# Substitutions in a minibinder against a DUF4926 domain-containing protein

The starting design is a helical minibinder of 79 residues, modelled against the β-strands of a DUF4926 domain-containing protein from Actinomycetes. All structures and effects on binding described here are computed rather than measured.

Target sequence: MYVETATSLMTHHHIRLQVTGETVRPGDVIDFGGWGYTVVEVVDFSGGRKGLRFDTGEALIVDSADELSAVRAIERR

Starting design: MPSIRLLSQKEWIEAFVEDVVEAVQKRDEPETEKLVREFVEVLSEEEVKVFFERILSKLKEKGDEEAIEIIERIFRKVL

Predicted complex (target, then binder):
């Protein structure tokens, strides 16, 4: 896991999007309860559920139908 | 809509335990082995020990001796 660098801030911008267990990626920052949680790992559970492990050691378990608000870094063009 | 809540580190391992216990109680051995392999991959050696002991503890509480034998066989195979 890496903290975003000054160079990365100059070459990337952030977008807000809705993600599910199927579309979430490591590096996404999940907005949950008014706080941002950076995803470090996505783990498959039974029944199509996904576990999202955060850099704090905390986690969420979500279904394929669950949508979460996230912020994702996108390379500038 | 089910409640989604933040899990602590301790609750994270317990979620793995619950998933495995559910699978083995259904006697779905292929699914049980798949879950054990995947979860062991993301756990430290110490966490794997906790994971295994917690599965056995839950199955003992339920009196499911056959599931205990299945779990022991799977862990011997995976580890």
């Amino acid at each position: 896991m890496y903290v975003e660098t000054a160079t990365s801030l100059m070459t990337h911008h952030h977008i807000r999007l809705q993600v599910t267990g199927e579309t979430v990626r490591p590096g996404d920052v999940i907005d949950f309860g008014g706080w941002g949680y950076t995803v470090v790992e996505v783990v498959d559970f039974s029944g199509g559920r996904k576990g999202l492990r955060f850099d704090t050691g905390e986690a969420l378990i979500v279904d394929s139908a669950d949508e979460l608000s996230a912020v994702r870094a996108i390379e500038r063009r | 809509m089910p409640s989604i809540r933040l899990l602590s580190q301790k609750e994270w391992i317990e979620a793995f335990v619950e998933d495995v216990v559910e699978a083995v109680q259904k006697r779905d051995e292929p699914e049980t082995e798949k879950l054990v392999r995947e979860f062991v991959e993301v756990l430290s050696e110490e966490e794997v020990k906790v994971f295994f002991e917690r599965i056995l503890s839950k199955l003992k509480e339920k009196g499911d001796e056959e599931a205990i034998e299945i779990i022991e066989r799977i862990f011997r195979k995976v580890l």

In the binder's N-terminal loop, Ile4 and Leu6 cover a largely hydrophobic patch around target Phe32 and Leu60, and Leu7 pairs its backbone with target Ala59. From helix 1, Trp12, Ala15, Phe16 and Asp19 gather around target Phe45, with Asp19 also reaching target Ser46 and Arg49. Helix 2 sets Phe39 and Val42 against target Val43 and brings Glu38 near the like-charged target Asp44.

Each variant carries one binder substitution and is compared with its parent, the best design up to that point.

## 1. p.Trp12Phe

With p.Trp12Phe in helix 1, predicted affinity rises. Both rings touch target Phe45, Gly51, Arg53 and Ala59, but phenylalanine exchanges target Val43 for Ile61. Elsewhere, binder Val42 gains a backbone hydrogen bond to target Arg53, and binder Leu7 loses its packing against target Ala59. The smaller ring may let the binder settle more comfortably against the strands. This variant becomes the parent.

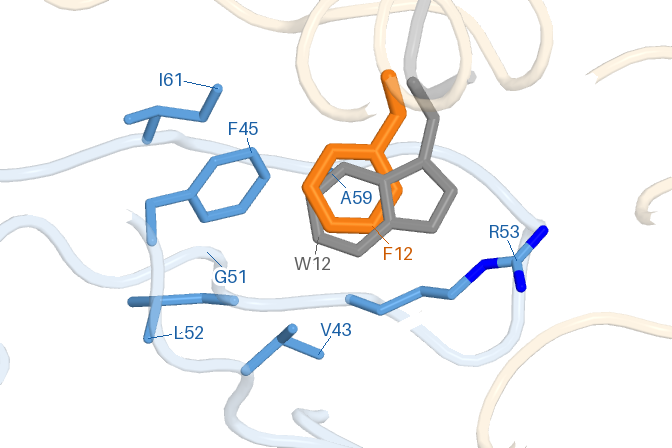
Binder p.Trp12Phe among target Val43, Phe45, Arg53, Ala59 and Ile61, with the old side chain gray, the new one orange and target residues blue. The close-ups each come from a single predicted structure, whose polar contacts are dashed; a bond that most other predictions lack is treated as absent in the text.

## 2. p.Asp19Asn

The helix 1 substitution p.Asp19Asn brings a large predicted loss. Aspartate hydrogen-bonds to both the side chain and backbone of target Ser46 and forms a salt bridge with target Arg49. Asparagine touches target Phe45 and still bonds to Ser46, but loses the backbone bond and the salt bridge. Since the two residues are similar in size, the charged carboxylate is probably what matters.

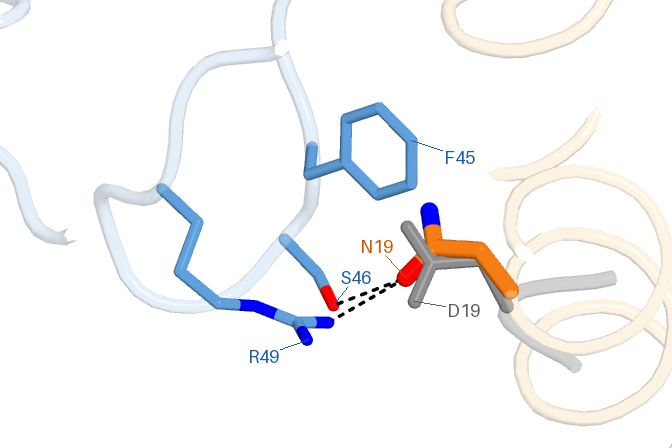
Binder p.Asp19Asn beside target Phe45, Ser46 and Arg49.

## 3. p.Ser8Thr

Predicted affinity is essentially unchanged by p.Ser8Thr, in the loop before helix 1. Either residue only grazes target Gly57, so the added methyl group appears to have little to act on. The parent keeps serine.

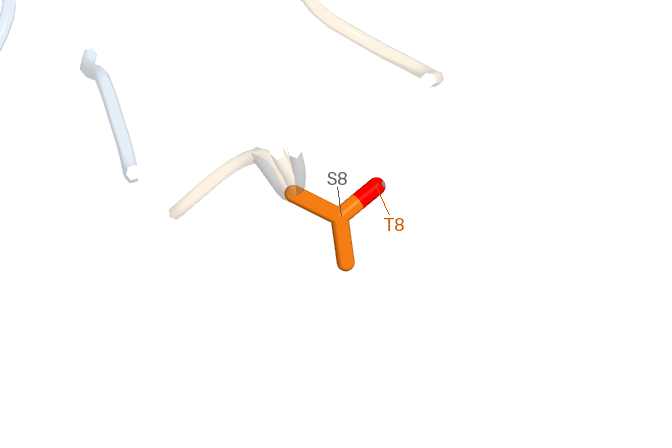
Binder p.Ser8Thr, with no target residue near enough to draw.

## 4. p.Leu7Phe

Predicted affinity falls with p.Leu7Phe in the N-terminal loop. Phenylalanine retains both the backbone hydrogen bond to target Ala59 and the packing against target Ile61, so the contacts do not explain the loss.

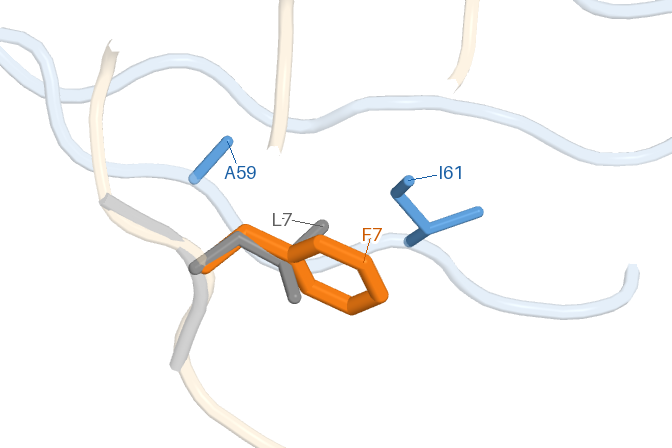
Binder p.Leu7Phe next to target Ala59 and Ile61.

## 5. p.Leu7Val

At the same position, p.Leu7Val leaves predicted affinity about level. Valine keeps the backbone pairing and rests against target Ala59 as well as Ile61. Binder Leu6 gains contact with target Phe32, while binder Val42 loses its backbone bond to target Arg53. These shifts may offset one another, and leucine stays in the parent.

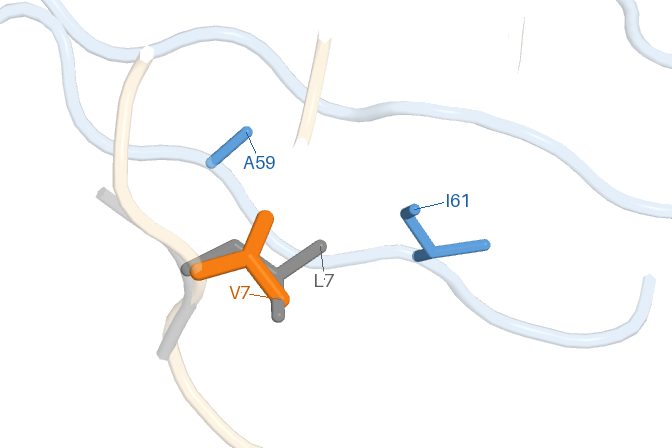
Binder p.Leu7Val with target Ala59 and Ile61.

## 6. p.Asp19Leu

Predicted affinity falls sharply with p.Asp19Leu. Leucine lies against target Phe45 and Ser46, but its hydrocarbon side chain can make neither the hydrogen bonds to Ser46 nor the salt bridge to target Arg49. Nonpolar contact seems a poor replacement for this polar network.

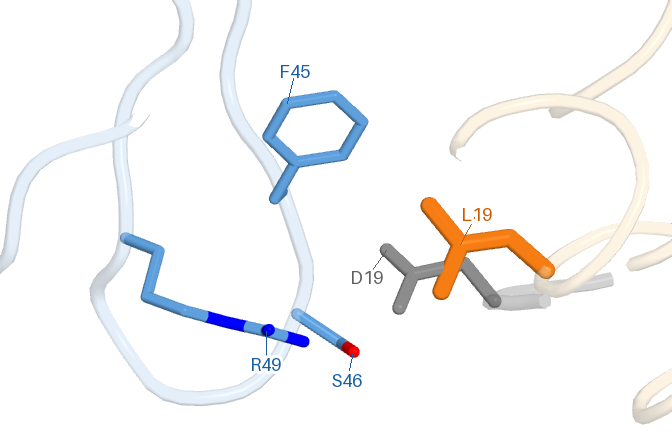
Binder p.Asp19Leu near target Phe45, Ser46 and Arg49.

## 7. p.Gln9Leu

Early in helix 1, p.Gln9Leu makes no appreciable difference to predicted affinity. Glutamine and leucine alike only brush target Arg53 and Gly57, which suggests the site is too peripheral for added hydrophobicity to count. The substitution is not carried forward.

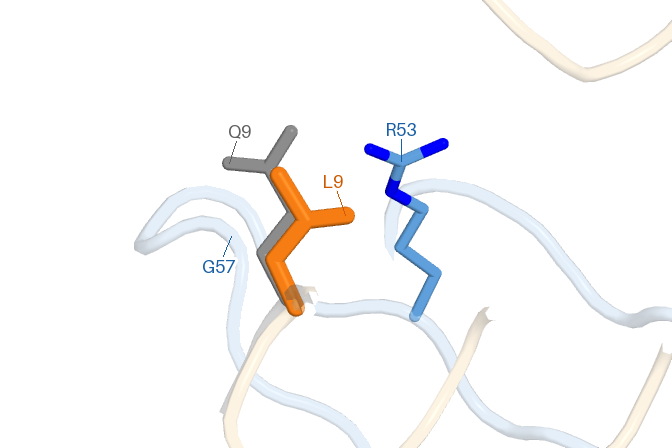
Binder p.Gln9Leu alongside target Arg53 and Gly57.

## 8. p.Phe16Val

A large predicted gain follows from p.Phe16Val in helix 1. Phenylalanine touches target Val43 and Phe45, whereas valine touches only Phe45. Binder Phe12 now takes up the Val43 contact and leaves target Gly51 and Ile61. Binder Val42 loses its backbone bond to target Arg53, and binder Glu38 again lies near target Asp44.

The contacts alone do not account for so large a gain. One possibility is that removing a bulky ring relieves crowding and lets Phe12 seat differently. This variant, carrying Phe12 and Val16, becomes the parent.

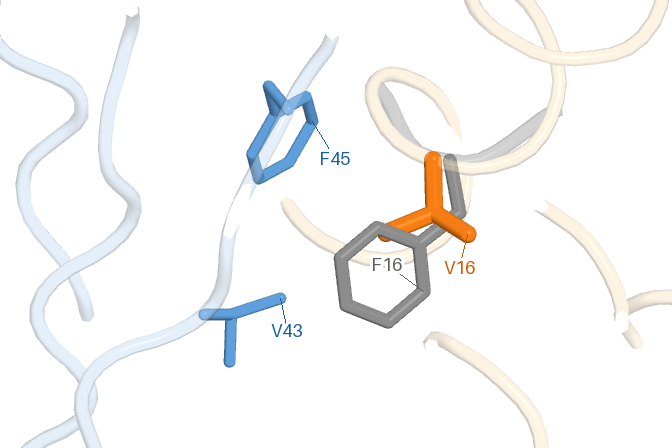
Binder p.Phe16Val beside target Val43 and Phe45.

## 9. p.Leu7Asn

The loop substitution p.Leu7Asn gives a predicted loss. The backbone hydrogen bond to target Ala59 survives, but packing against target Ile61 disappears. A polar amide is probably a poorer neighbour for that isoleucine than leucine or valine is.

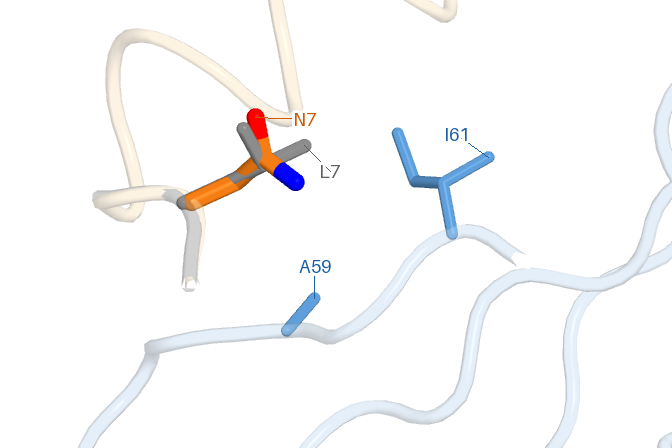
Binder p.Leu7Asn near target Ala59 and Ile61.

## 10. p.Glu47Lys

With p.Glu47Lys in helix 3, predicted affinity falls steeply. The parent's glutamate forms a salt bridge with target Arg53, while lysine finds no stable partner. Binder Phe39 also leaves target Val43 and Phe45, although binder Leu35 reaches Phe45 and binder Phe12 regains target Gly51 and Ile61. Reversing the charge likely replaces attraction with repulsion and disturbs the seating of helix 2.

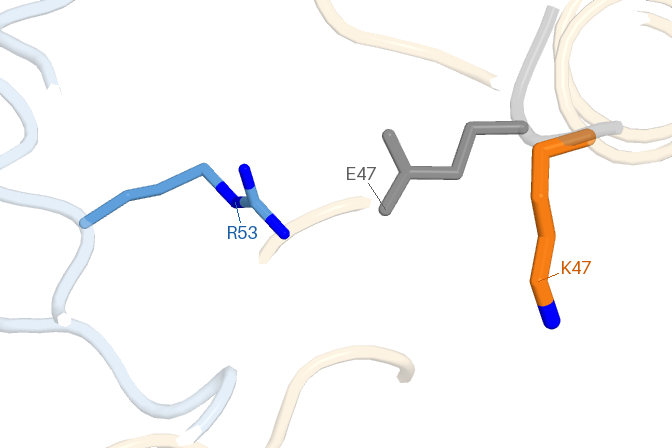
Binder p.Glu47Lys with target Arg53.

## 11. p.Leu6Phe

A predicted loss accompanies p.Leu6Phe in the N-terminal loop. Both residues contact target Tyr37, Phe54 and Glu58, but phenylalanine picks up target Phe32 and gives up Leu60. Although the patch is rich in aromatic residues, branched leucine may match its shape better than a flat ring.

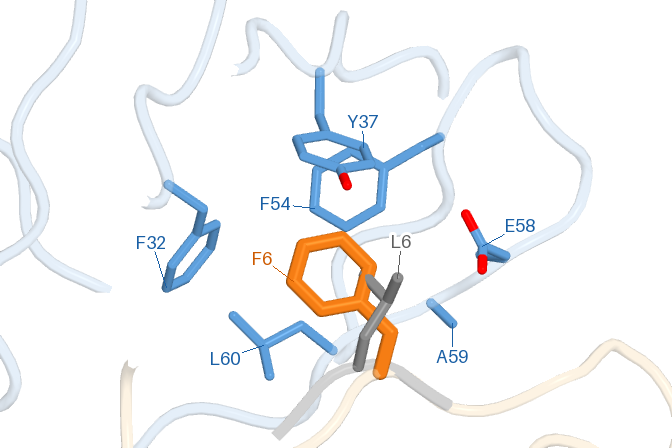
Binder p.Leu6Phe among target Phe32, Tyr37, Phe54, Glu58 and Leu60.

## 12. p.Ala15Leu

In helix 1, p.Ala15Leu causes a large predicted loss. Leucine keeps alanine's contact with target Phe45 and extends to target Ile61, which binder Phe12 now touches too. Binder Asp19, however, no longer lies snugly against target Phe45 and Ser46. The extra bulk may wedge that part of the helix outward, costing more than the new contacts return.

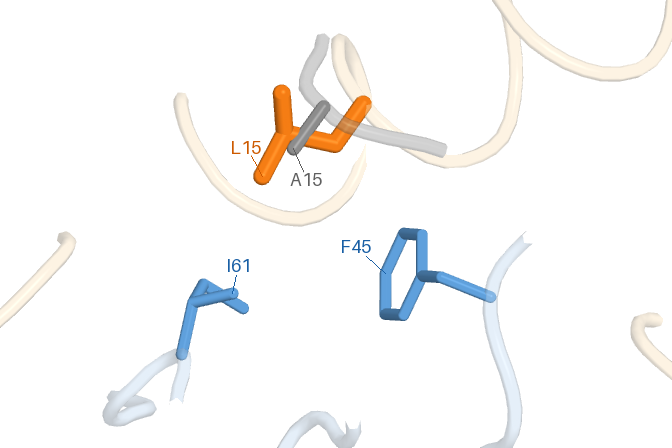
Binder p.Ala15Leu next to target Phe45 and Ile61.

## 13. p.Val42Asn

Predicted affinity falls markedly with p.Val42Asn in helix 2. Valine rests against target Glu41 and Val43. Asparagine hydrogen-bonds to Glu41 and adds a backbone bond to target Arg53, but abandons Val43, as does binder Phe39. Binder Asp19 loses packing against target Phe45 and Ser46, while binder Phe12 gains target Gly51 and Ile61. The new bonds apparently cannot make up for the lost hydrophobic cover over Val43.

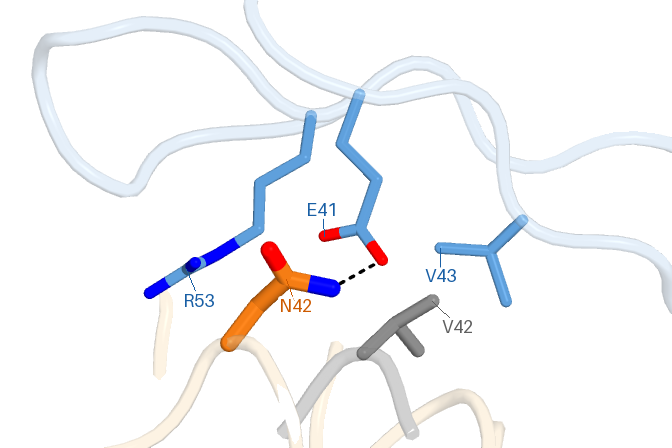
Binder p.Val42Asn beside target Glu41, Val43 and Arg53.

## 14. p.Lys77Arg

Predicted affinity holds steady with p.Lys77Arg in helix 4. Neither residue makes lasting contact with the target, and the positive charge is preserved, consistent with a neutral result. The parent retains lysine.

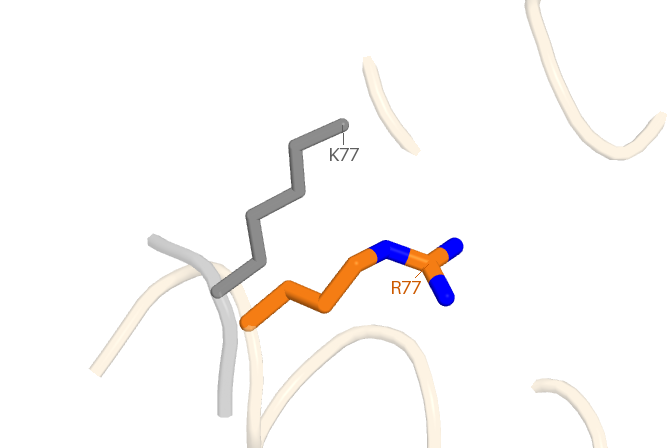
Binder p.Lys77Arg, with no target residue within drawing range.

## 15. p.Phe12Val

The substitution p.Phe12Val produces a large predicted loss. In the parent, the ring spans target Val43, Phe45, Arg53 and Ala59. The variant cannot be placed reliably on the target, so its contacts are unknown. Valine is probably too short to fill this central site, even though it is hydrophobic.

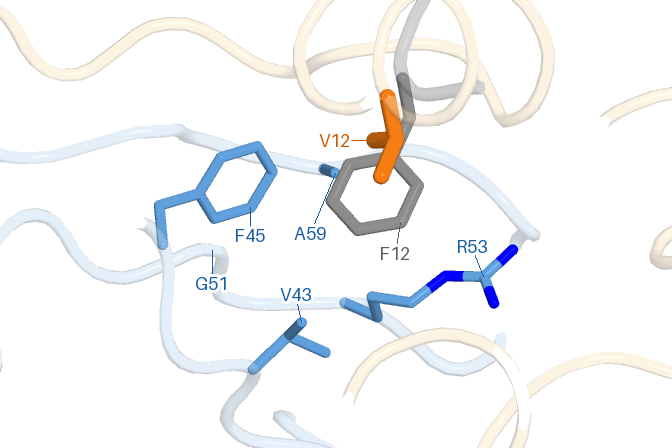
Binder p.Phe12Val overlaid on the parent's pose, with target Val43, Phe45, Gly51, Arg53 and Ala59.

## 16. p.Phe12Gln

With p.Phe12Gln, predicted affinity falls far below the parent's. The modelled binding arrangement is too uncertain to assign contacts. A flexible, polar side chain presumably cannot replace the broad nonpolar face that phenylalanine offers to target Val43, Phe45 and Ala59.

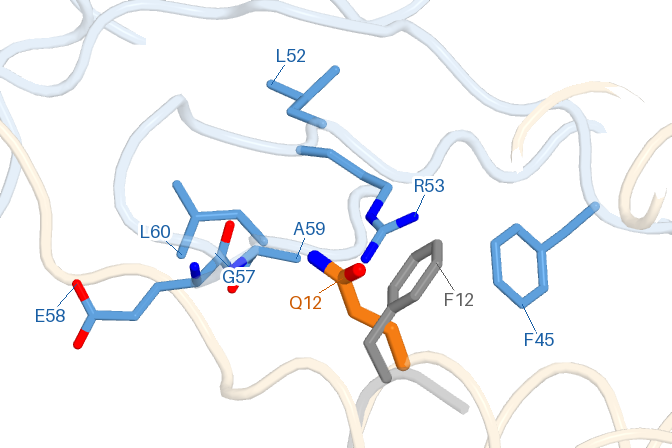
Binder p.Phe12Gln overlaid on the parent's pose, with target residues including Phe45, Arg53 and Ala59.

## 17. p.Glu47Arg

A large predicted loss results from p.Glu47Arg. Arginine cannot reproduce glutamate's salt bridge to target Arg53, and no dependable pose emerges for the variant. Together with the lysine result, this suggests that a positive charge is poorly tolerated opposite Arg53.

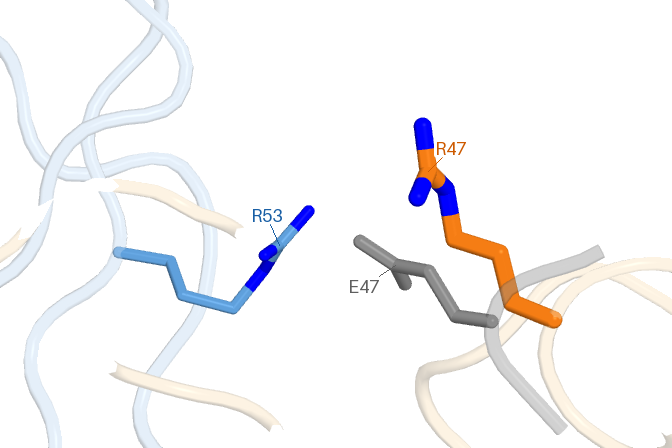
Binder p.Glu47Arg and target Arg53.

## 18. p.Asp19His

Predicted affinity falls substantially with p.Asp19His. Histidine touches only target Phe45, losing the bonds to target Ser46 and Arg49. Other contacts rearrange: binder Glu31 and Lys34 hydrogen-bond to target Ser46 and the Asp44 backbone, respectively, while binder Ala15 leaves target Phe45 and binder Phe39 leaves target Val43. As with asparagine and leucine, the missing carboxylate is the likely cause.

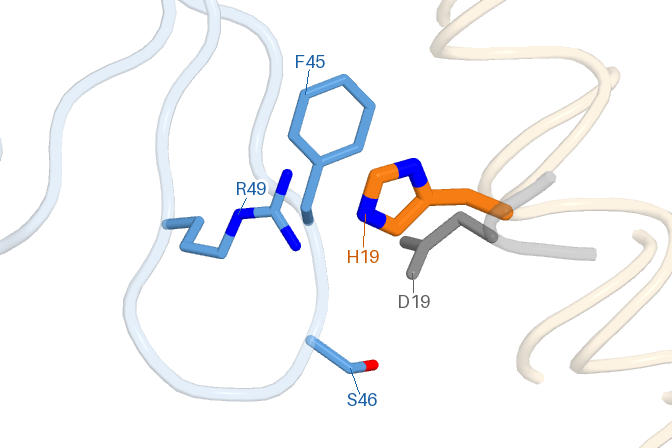
Binder p.Asp19His alongside target Phe45, Ser46 and Arg49.

## 19. p.Ile4Leu

The loop substitution p.Ile4Leu is roughly neutral for predicted affinity. Leucine keeps isoleucine's contacts with target Phe32, Val62 and Asp66 but loses target Leu60, while binder Leu6 gains contact with Phe32. The patch appears to accept either isomer, and the parent keeps isoleucine.

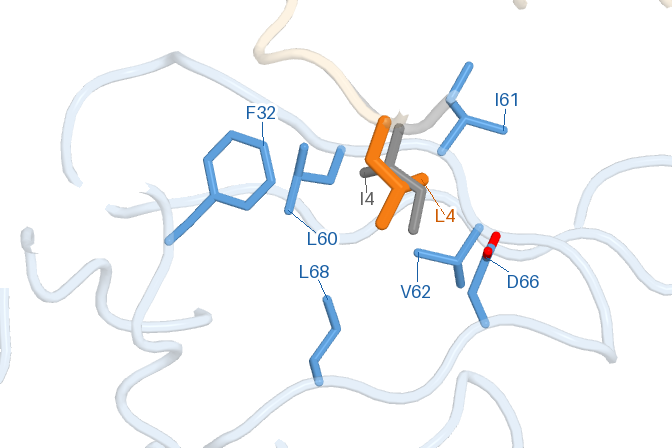
Binder p.Ile4Leu among target Phe32, Leu60, Val62 and Asp66.

## The final design and what the target favors

The best design overall is variant 8, which combines p.Trp12Phe with p.Phe16Val. It shows a large predicted gain over the starting design, and its interface is modelled with confidence.

Final design: MPSIRLLSQKEFIEAVVEDVVEAVQKRDEPETEKLVREFVEVLSEEEVKVFFERILSKLKEKGDEEAIEIIERIFRKVL

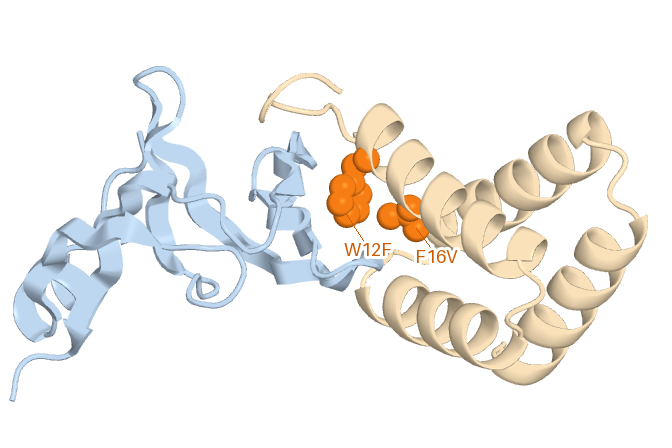
The whole final complex, with the target pale blue, the binder pale orange and the substituted side chains, Phe12 and Val16, as orange spheres.

The predictions favor a hydrophobic centre of carefully matched size over target Val43 and Phe45. Binder position 12 does best with phenylalanine, ahead of tryptophan and far ahead of valine or glutamine. Its neighbours do better small, with alanine preferred to leucine at 15 and valine to phenylalanine at 16. Binder Phe39, which is not varied, and Val42 complete the cover, and a polar asparagine at 42 is strongly disfavored.

In the binder's N-terminal loop, the predictions favor branched aliphatic side chains: isoleucine or leucine at 4, leucine at 6, and leucine or valine at 7, where the backbone pairs with target Ala59. Phenylalanine at 6 or 7 and asparagine at 7 all lower predicted affinity.

Around the hydrophobic centre, the predictions favor acidic binder residues, with Asp19 facing target Ser46 and Arg49 and Glu47 facing target Arg53. The substitutions tried at binder positions 8, 9 and 77 matter little. The changes predicted to cost most are removing the charge at 19, reversing it at 47, losing the ring at 12, and adding bulk at 15 or polarity at 42, even where these create new contacts.